Target, a DUF3455 domain-containing protein from Betaproteobacteria: MYKLSSCLGAVALVACASQPAGIAVPANLVPAGEHVVERLAARGVQIYECRNKVGGTGTEWVFVAPEADLLDTQGAPAGRHYAGPHWEAADGSRIIGTVKSRADAPLAGAIPWLLLSTRSVGGPGRLAKITSVQRVNTAGGAVPAASCDAASLGRTERVPYTADYILLAP

Starting design, a 76-residue minibinder: SVNEAFGEEVKEFLRKNPELLEILKLNRFYSALYRAEVLAENPEFRKIYEKYYGKEKFEEQKKKGYLISPSLLDDL

Predicted starting complex, target first:
Amino acid sequence: MYKLSSCLGAVALVACASQPAGIAVPANLVPAGEHVVERLAARGVQIYECRNKVGGTGTEWVFVAPEADLLDTQGAPAGRHYAGPHWEAADGSRIIGTVKSRADAPLAGAIPWLLLSTRSVGGPGRLAKITSVQRVNTAGGAVPAASCDAASLGRTERVPYTADYILLAP
Amino acid sequence: SVNEAFGEEVKEFLRKNPELLEILKLNRFYSALYRAEVLAENPEFRKIYEKYYGKEKFEEQKKKGYLISPSLLDDL
């Protein structure tokens, strides 16, 4: 979906000039000194497991991992996203992320938008230079509505989600 | 109970380790294995865990990414 940014009514942007394709990314998710290399769409699941609490009483859904296909802007397969979290391209290049900041998603029920710092953990290739990933434009993936109680212990739920992953490098 | 005593000792440990606590909070809903990795790398945390549950349980739960409940962080 194309979104018209309202910067201050400066018509220079204007009116109907094509906006840069894009997602308005909150400032706290923008890494300093890095530029966008590519955008990958993700379609898949967030996986949760019902577990006994450790250090407390009762049970809880615990997020375990994503499992998602990554697609380029033309819709072609571009890789996979899975536990770590890792992003892996077909050429074997692979990065792993840690969350640095987050923002609430605009869409109700959607997992938050994130900035992750990343490092290469695979060989050379498409992803090897990537140092940040933004997760934006999220839909779905939130904690399951189903109850997690003693009868549900060990149950896993695969909750559908989509997102855009914006990959950045210095 | 043993489980509740563990929880209180872990909270006290995390209050003394704010950089680790921040990493755990940011990754609470993501990267269960990473949360376990950063906890397991801390020798004081490992000592606390093993005091309550032993070494075998520590290794088992580290592999599952579940050394502490994420909800433990709600009090911190």

The site is mostly β-strand, with two main contact regions. The binder's first helix and its residues 66–72 surround the target's Lys53–Thr57 loop and nearby Glu60. Binder Tyr30 lies in a largely nonpolar patch formed by target Phe63, Pro66, Pro85, Val99, Leu114 and Leu116, while binder Leu26, Asn27 and Tyr34 follow the target strand around Val99.

All structures and binding outcomes here are computed, and none has been checked experimentally. Each variant is built on, and compared with, the best design so far, called the parent sequence.

## Variant 1: p.Phe6Ala and p.Tyr66Trp

Per the model, binding after p.Phe6Ala and p.Tyr66Trp moves sharply downward. Phe6, in the first helix, rests against target Val54 and Gly55, contacts that alanine loses. Loop residue Tyr66 touches target Arg51, Val54 and Val62 and hydrogen-bonds to Glu60 and the Asn52 backbone; tryptophan keeps only Arg51. Either substitution could be responsible, and neither is kept.

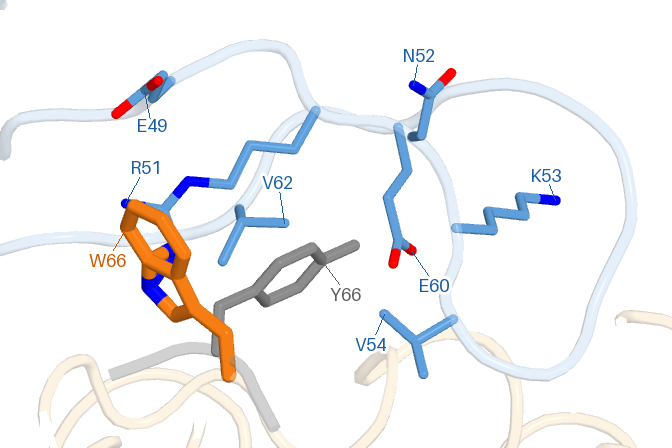
The p.Tyr66Trp substitution near target Arg51, Val54 and Glu60, with the old side chain gray, the new one orange and target residues blue. Each close-up shows one of several predicted models, with close polar atoms joined by dashes; a bond that most other predictions lack is treated as absent in the text.

## Variant 2: p.Glu4Tyr

The binder bearing p.Glu4Tyr is predicted to stick less well than the parent sequence. Glu4, also in the first helix, hydrogen-bonds to target Thr57, whereas tyrosine finds no lasting partner. Neighboring Asn3 also loses its hydrogen bonds to the target's Gly55 and Gly56 backbone, so Glu4 stays.

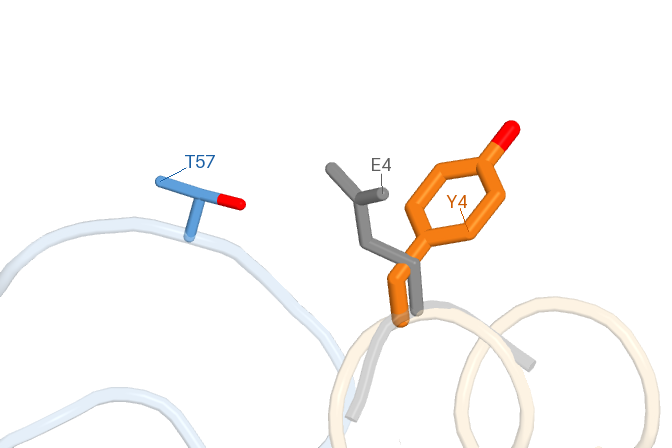
The p.Glu4Tyr substitution beside target Thr57.

## Variant 3: p.Glu4Trp

For the p.Glu4Trp variant, the computed strength of binding shrinks. The Thr57 bond and the same Asn3 bonds disappear. With two aromatics behaving alike, a bulky ring here probably unsettles the helix tip against the target loop.

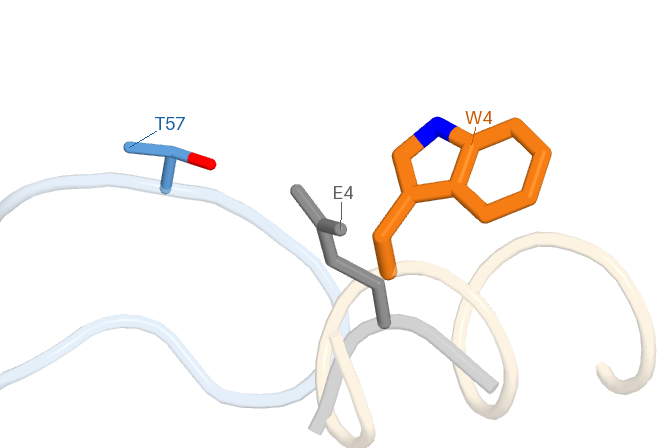
The p.Glu4Trp substitution beside target Thr57.

## Variant 4: p.Tyr30Met

With p.Tyr30Met, predicted binding deteriorates versus the parent sequence. Methionine still reaches target Pro85, Val99 and Leu114, but gives up Phe63, Pro66, Leu116 and the hydrogen bond to His81. Hydrophobicity alone seems insufficient: tyrosine offers both a broad ring and a polar tip, and it is retained.

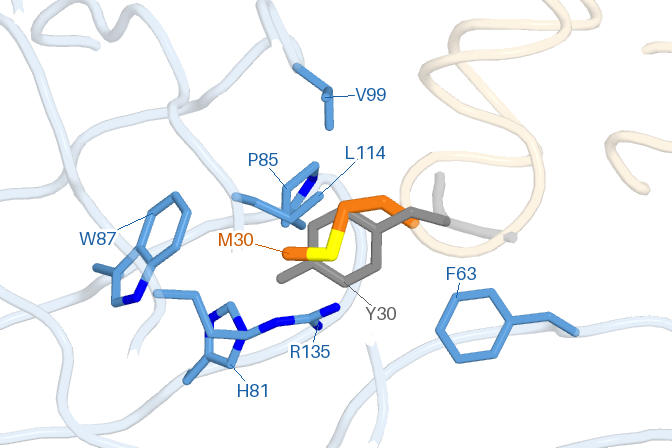
The p.Tyr30Met substitution among target Phe63, His81, Pro85, Val99 and Leu114.

## Variant 5: p.Leu33Glu

Once p.Leu33Glu is made, the binder is expected to grip more tightly than the parent sequence does. Neither residue at this third-helix position makes sustained contact with the target. Nearby Tyr30 gains a hydrogen bond to target Tyr165, while Asn3 loses contact with target Val54, so any benefit is probably indirect. Glu33 is carried forward.

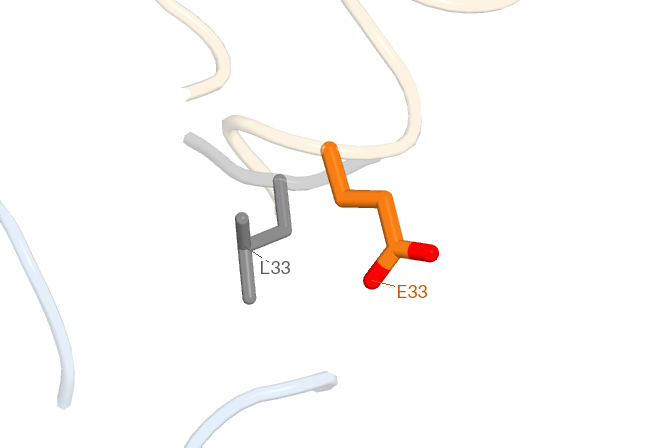
The p.Leu33Glu substitution, with no target residue close enough to draw.

## Variant 6: p.Leu26Glu

When p.Leu26Glu is applied, the modelled interaction weakens greatly. Leu26, in the second helix, lies against target Lys100 and Ser101; glutamate only grazes the stretch from Val99 to Arg102. An acid looks tempting beside lysine and arginine, but leucine's nonpolar bulk apparently serves better. Remember that much of a lysine side chain is hydrocarbon.

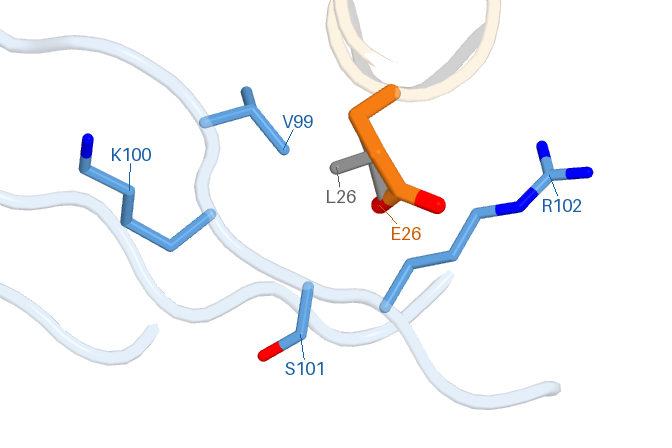
The p.Leu26Glu substitution beside target Val99, Lys100, Ser101 and Arg102.

## Variant 7: p.Ser69His

After p.Ser69His, predicted binding falls far below that of the parent sequence. Loop residue Ser69 nestles against target Lys53 and Val54, hydrogen-bonding to the Val54 backbone and to Glu60. With histidine, the binder cannot be placed reliably, so the new contacts are unknown. The ring is plausibly too large for this snug spot, and serine stays.

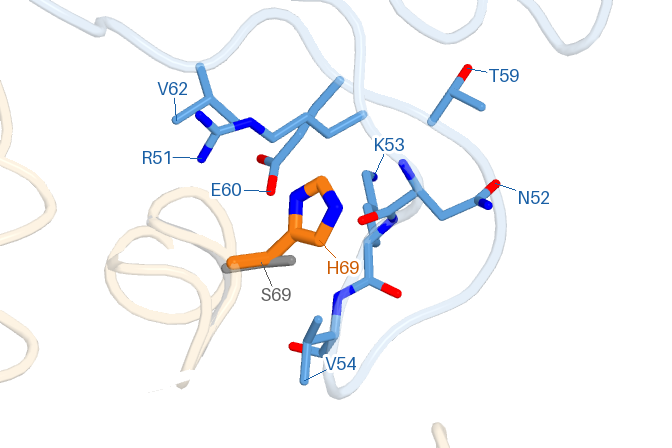
The p.Ser69His variant laid onto the earlier design's pose, near target Lys53, Val54 and Glu60.

## Variant 8: p.Phe29Glu and p.Gln61Tyr

The binder bearing p.Phe29Glu and p.Gln61Tyr should, by prediction, stick better than the parent sequence. Loop residue Phe29 only brushes target Phe63, and glutamate brushes Phe63 and Pro112. Position 61, in the fifth helix, has no persistent target contact before or after. These contacts neither explain the gain nor divide the credit. Both substitutions are carried forward.

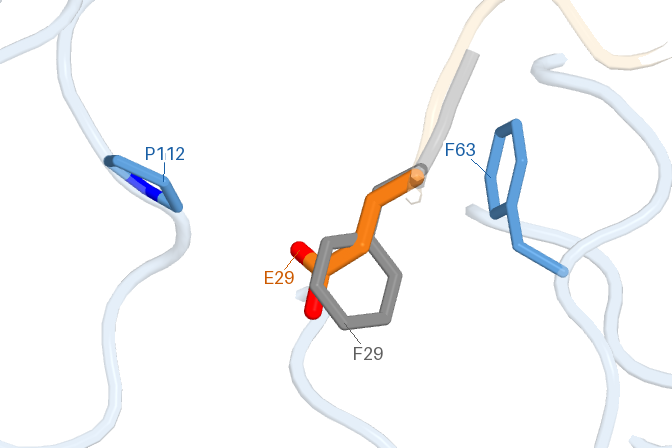
The p.Phe29Glu substitution near target Phe63 and Pro112.

## Variant 9: p.Glu29Leu

For the p.Glu29Leu variant, modelled binding strength drops steeply. Leucine keeps only a glancing contact with target Phe63. Elsewhere, Tyr30 loses its bond to target Tyr165, and binder Pro70 comes away from target Val62. Glu29 is retained: it evidently matters despite its light contact, perhaps because a polar residue suits the edge of this interface.

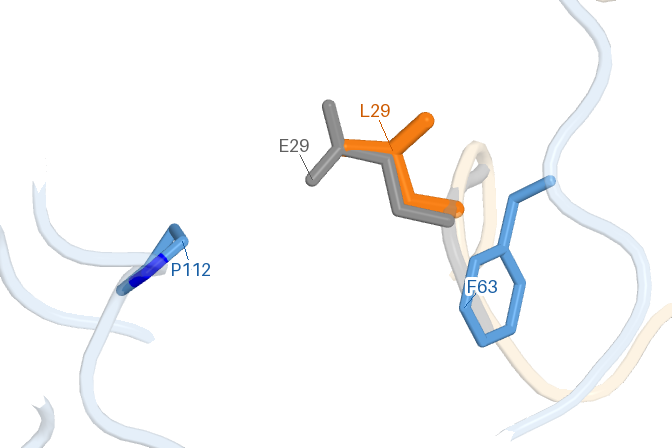
The p.Glu29Leu substitution near target Phe63 and Pro112.

## Variant 10: p.Asn3Phe

With p.Asn3Phe, computed binding declines. Asn3 hydrogen-bonds to the backbone of target Lys53, whereas phenylalanine just leans on Gly56. Glu29 gains a hydrogen bond to target Gln46 and firmer contact with Phe63, yet the variant is still dropped. The loop's exposed backbone likely prefers an amide partner.

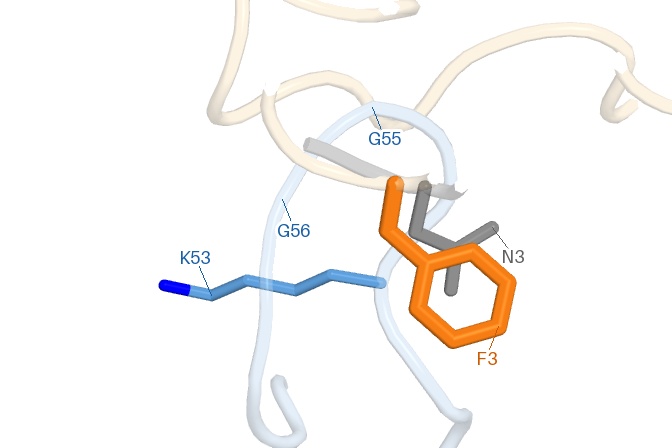
The p.Asn3Phe substitution beside target Lys53, Gly55 and Gly56.

## Variant 11: p.Leu26Tyr and p.Tyr66Trp

Once p.Leu26Tyr and p.Tyr66Trp are made, the predicted grip is much looser than that of the parent sequence. Tyr26 touches target Lys100 and Ser101, where leucine in this parent touches only Ser101. Trp66 again retains just Arg51. Tryptophan is a suspect, being shared with variant 1, but it is never tested alone. Neither substitution is kept.

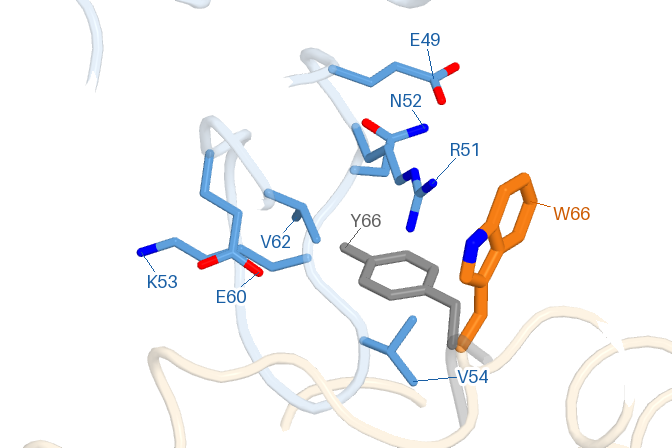
The p.Tyr66Trp substitution near target Arg51, Asn52, Val54, Glu60 and Val62.

## Variant 12: p.Tyr66Gln

When p.Tyr66Gln is applied, binding is predicted to strengthen. Glutamine gives up tyrosine's hydrogen bonds to target Asn52 and Glu60 and only skims Arg51 and Val54. The contacts do not explain the gain, though they caution against blaming the tryptophan results on lost bonds alone. Perhaps a slimmer side chain lets this loop settle more easily. Gln66 is carried forward.

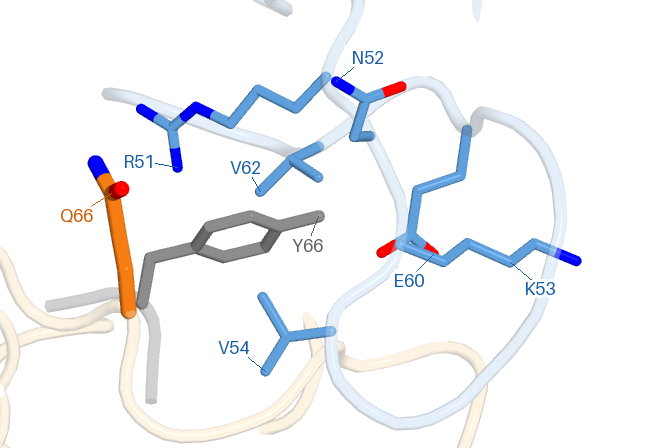
The p.Tyr66Gln substitution near target Arg51, Val54 and Glu60.

## Variant 13: p.Asn27Ile

Per the model, p.Asn27Ile sends binding far downward relative to the parent sequence. Asn27, in the second helix, both touches target Val99 and hydrogen-bonds to its backbone; isoleucine can only touch it. Tyr30 also loses target Phe63 and Pro66, suggesting that the asparagine helps hold the ring in place. Asn27 stays.

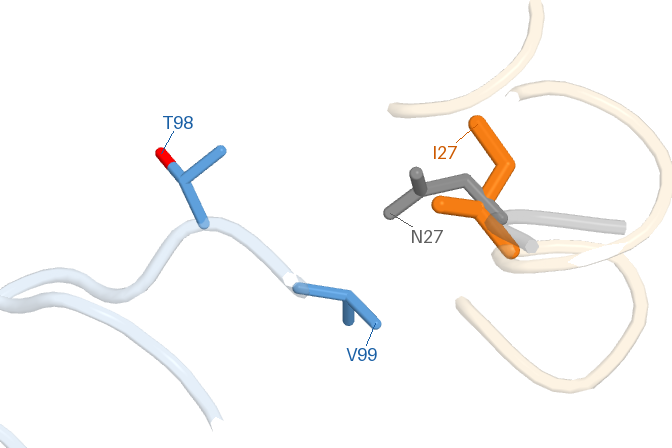
The p.Asn27Ile substitution beside target Thr98 and Val99.

## Variant 14: p.Tyr34Met and p.Arg35Gln

The binder bearing p.Tyr34Met and p.Arg35Gln is expected to stick worse than the parent sequence. In the third helix, Tyr34 rests on target Thr98, which methionine scarcely reaches. Position 35 has no regular target contact either way. Losing the ring is a plausible cause, but the substitutions are not separated, and both are dropped.

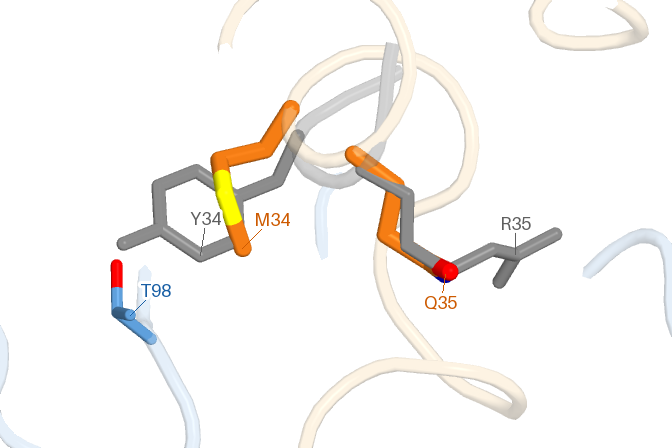
The p.Tyr34Met and p.Arg35Gln substitutions near target Thr98.

## Variant 15: p.Leu26Val

For the p.Leu26Val variant, predicted binding strength diminishes. Valine contacts target Val99 instead of Lys100 and Ser101. It is nonpolar but shorter than leucine, so reach probably matters here too. Leu26 stays.

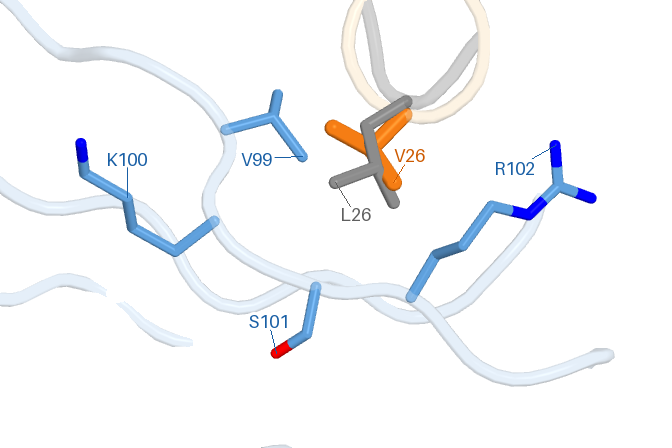
The p.Leu26Val substitution beside target Val99, Lys100 and Ser101.

## What this target wants

The best design is variant 12, which carries p.Phe29Glu, p.Leu33Glu, p.Gln61Tyr and p.Tyr66Gln. It has a confidently modelled interface and is predicted to bind far better than the starting design.

Final sequence: SVNEAFGEEVKEFLRKNPELLEILKLNREYSAEYRAEVLAENPEFRKIYEKYYGKEKFEEYKKKGQLISPSLLDDL

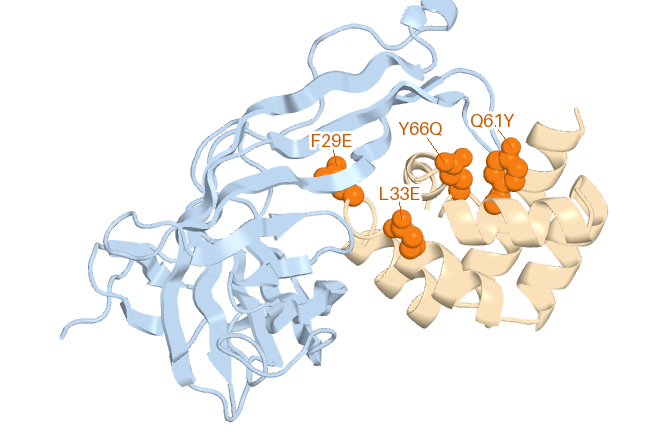
The whole final complex, with the target pale blue, the binder pale orange and side chains that differ from the start as orange spheres.

Along the target's Val99 strand and the adjoining nonpolar patch, the predictions favor binder Tyr30 for its ring and hydroxyl, Asn27 for its backbone hydrogen bond, and Leu26 for its nonpolar reach. At the target's Lys53–Thr57 loop, they favor compact hydrogen-bonding side chains, Asn3 and Ser69, with glutamate at position 4. Binder Phe6 and Tyr34 also make contact, but are changed only alongside other substitutions; Pro70, Ser71 and Leu72 contribute contacts and remain untested.

Around these anchors, the predictions favor polar residues at positions 29, 33 and 66, even with little direct contact, while the value of Tyr61 is unresolved. They argue against rings at 3, 4 and 69, methionine at 30, isoleucine at 27, leucine at 29, glutamate or valine at 26 and, less certainly, tryptophan at 66.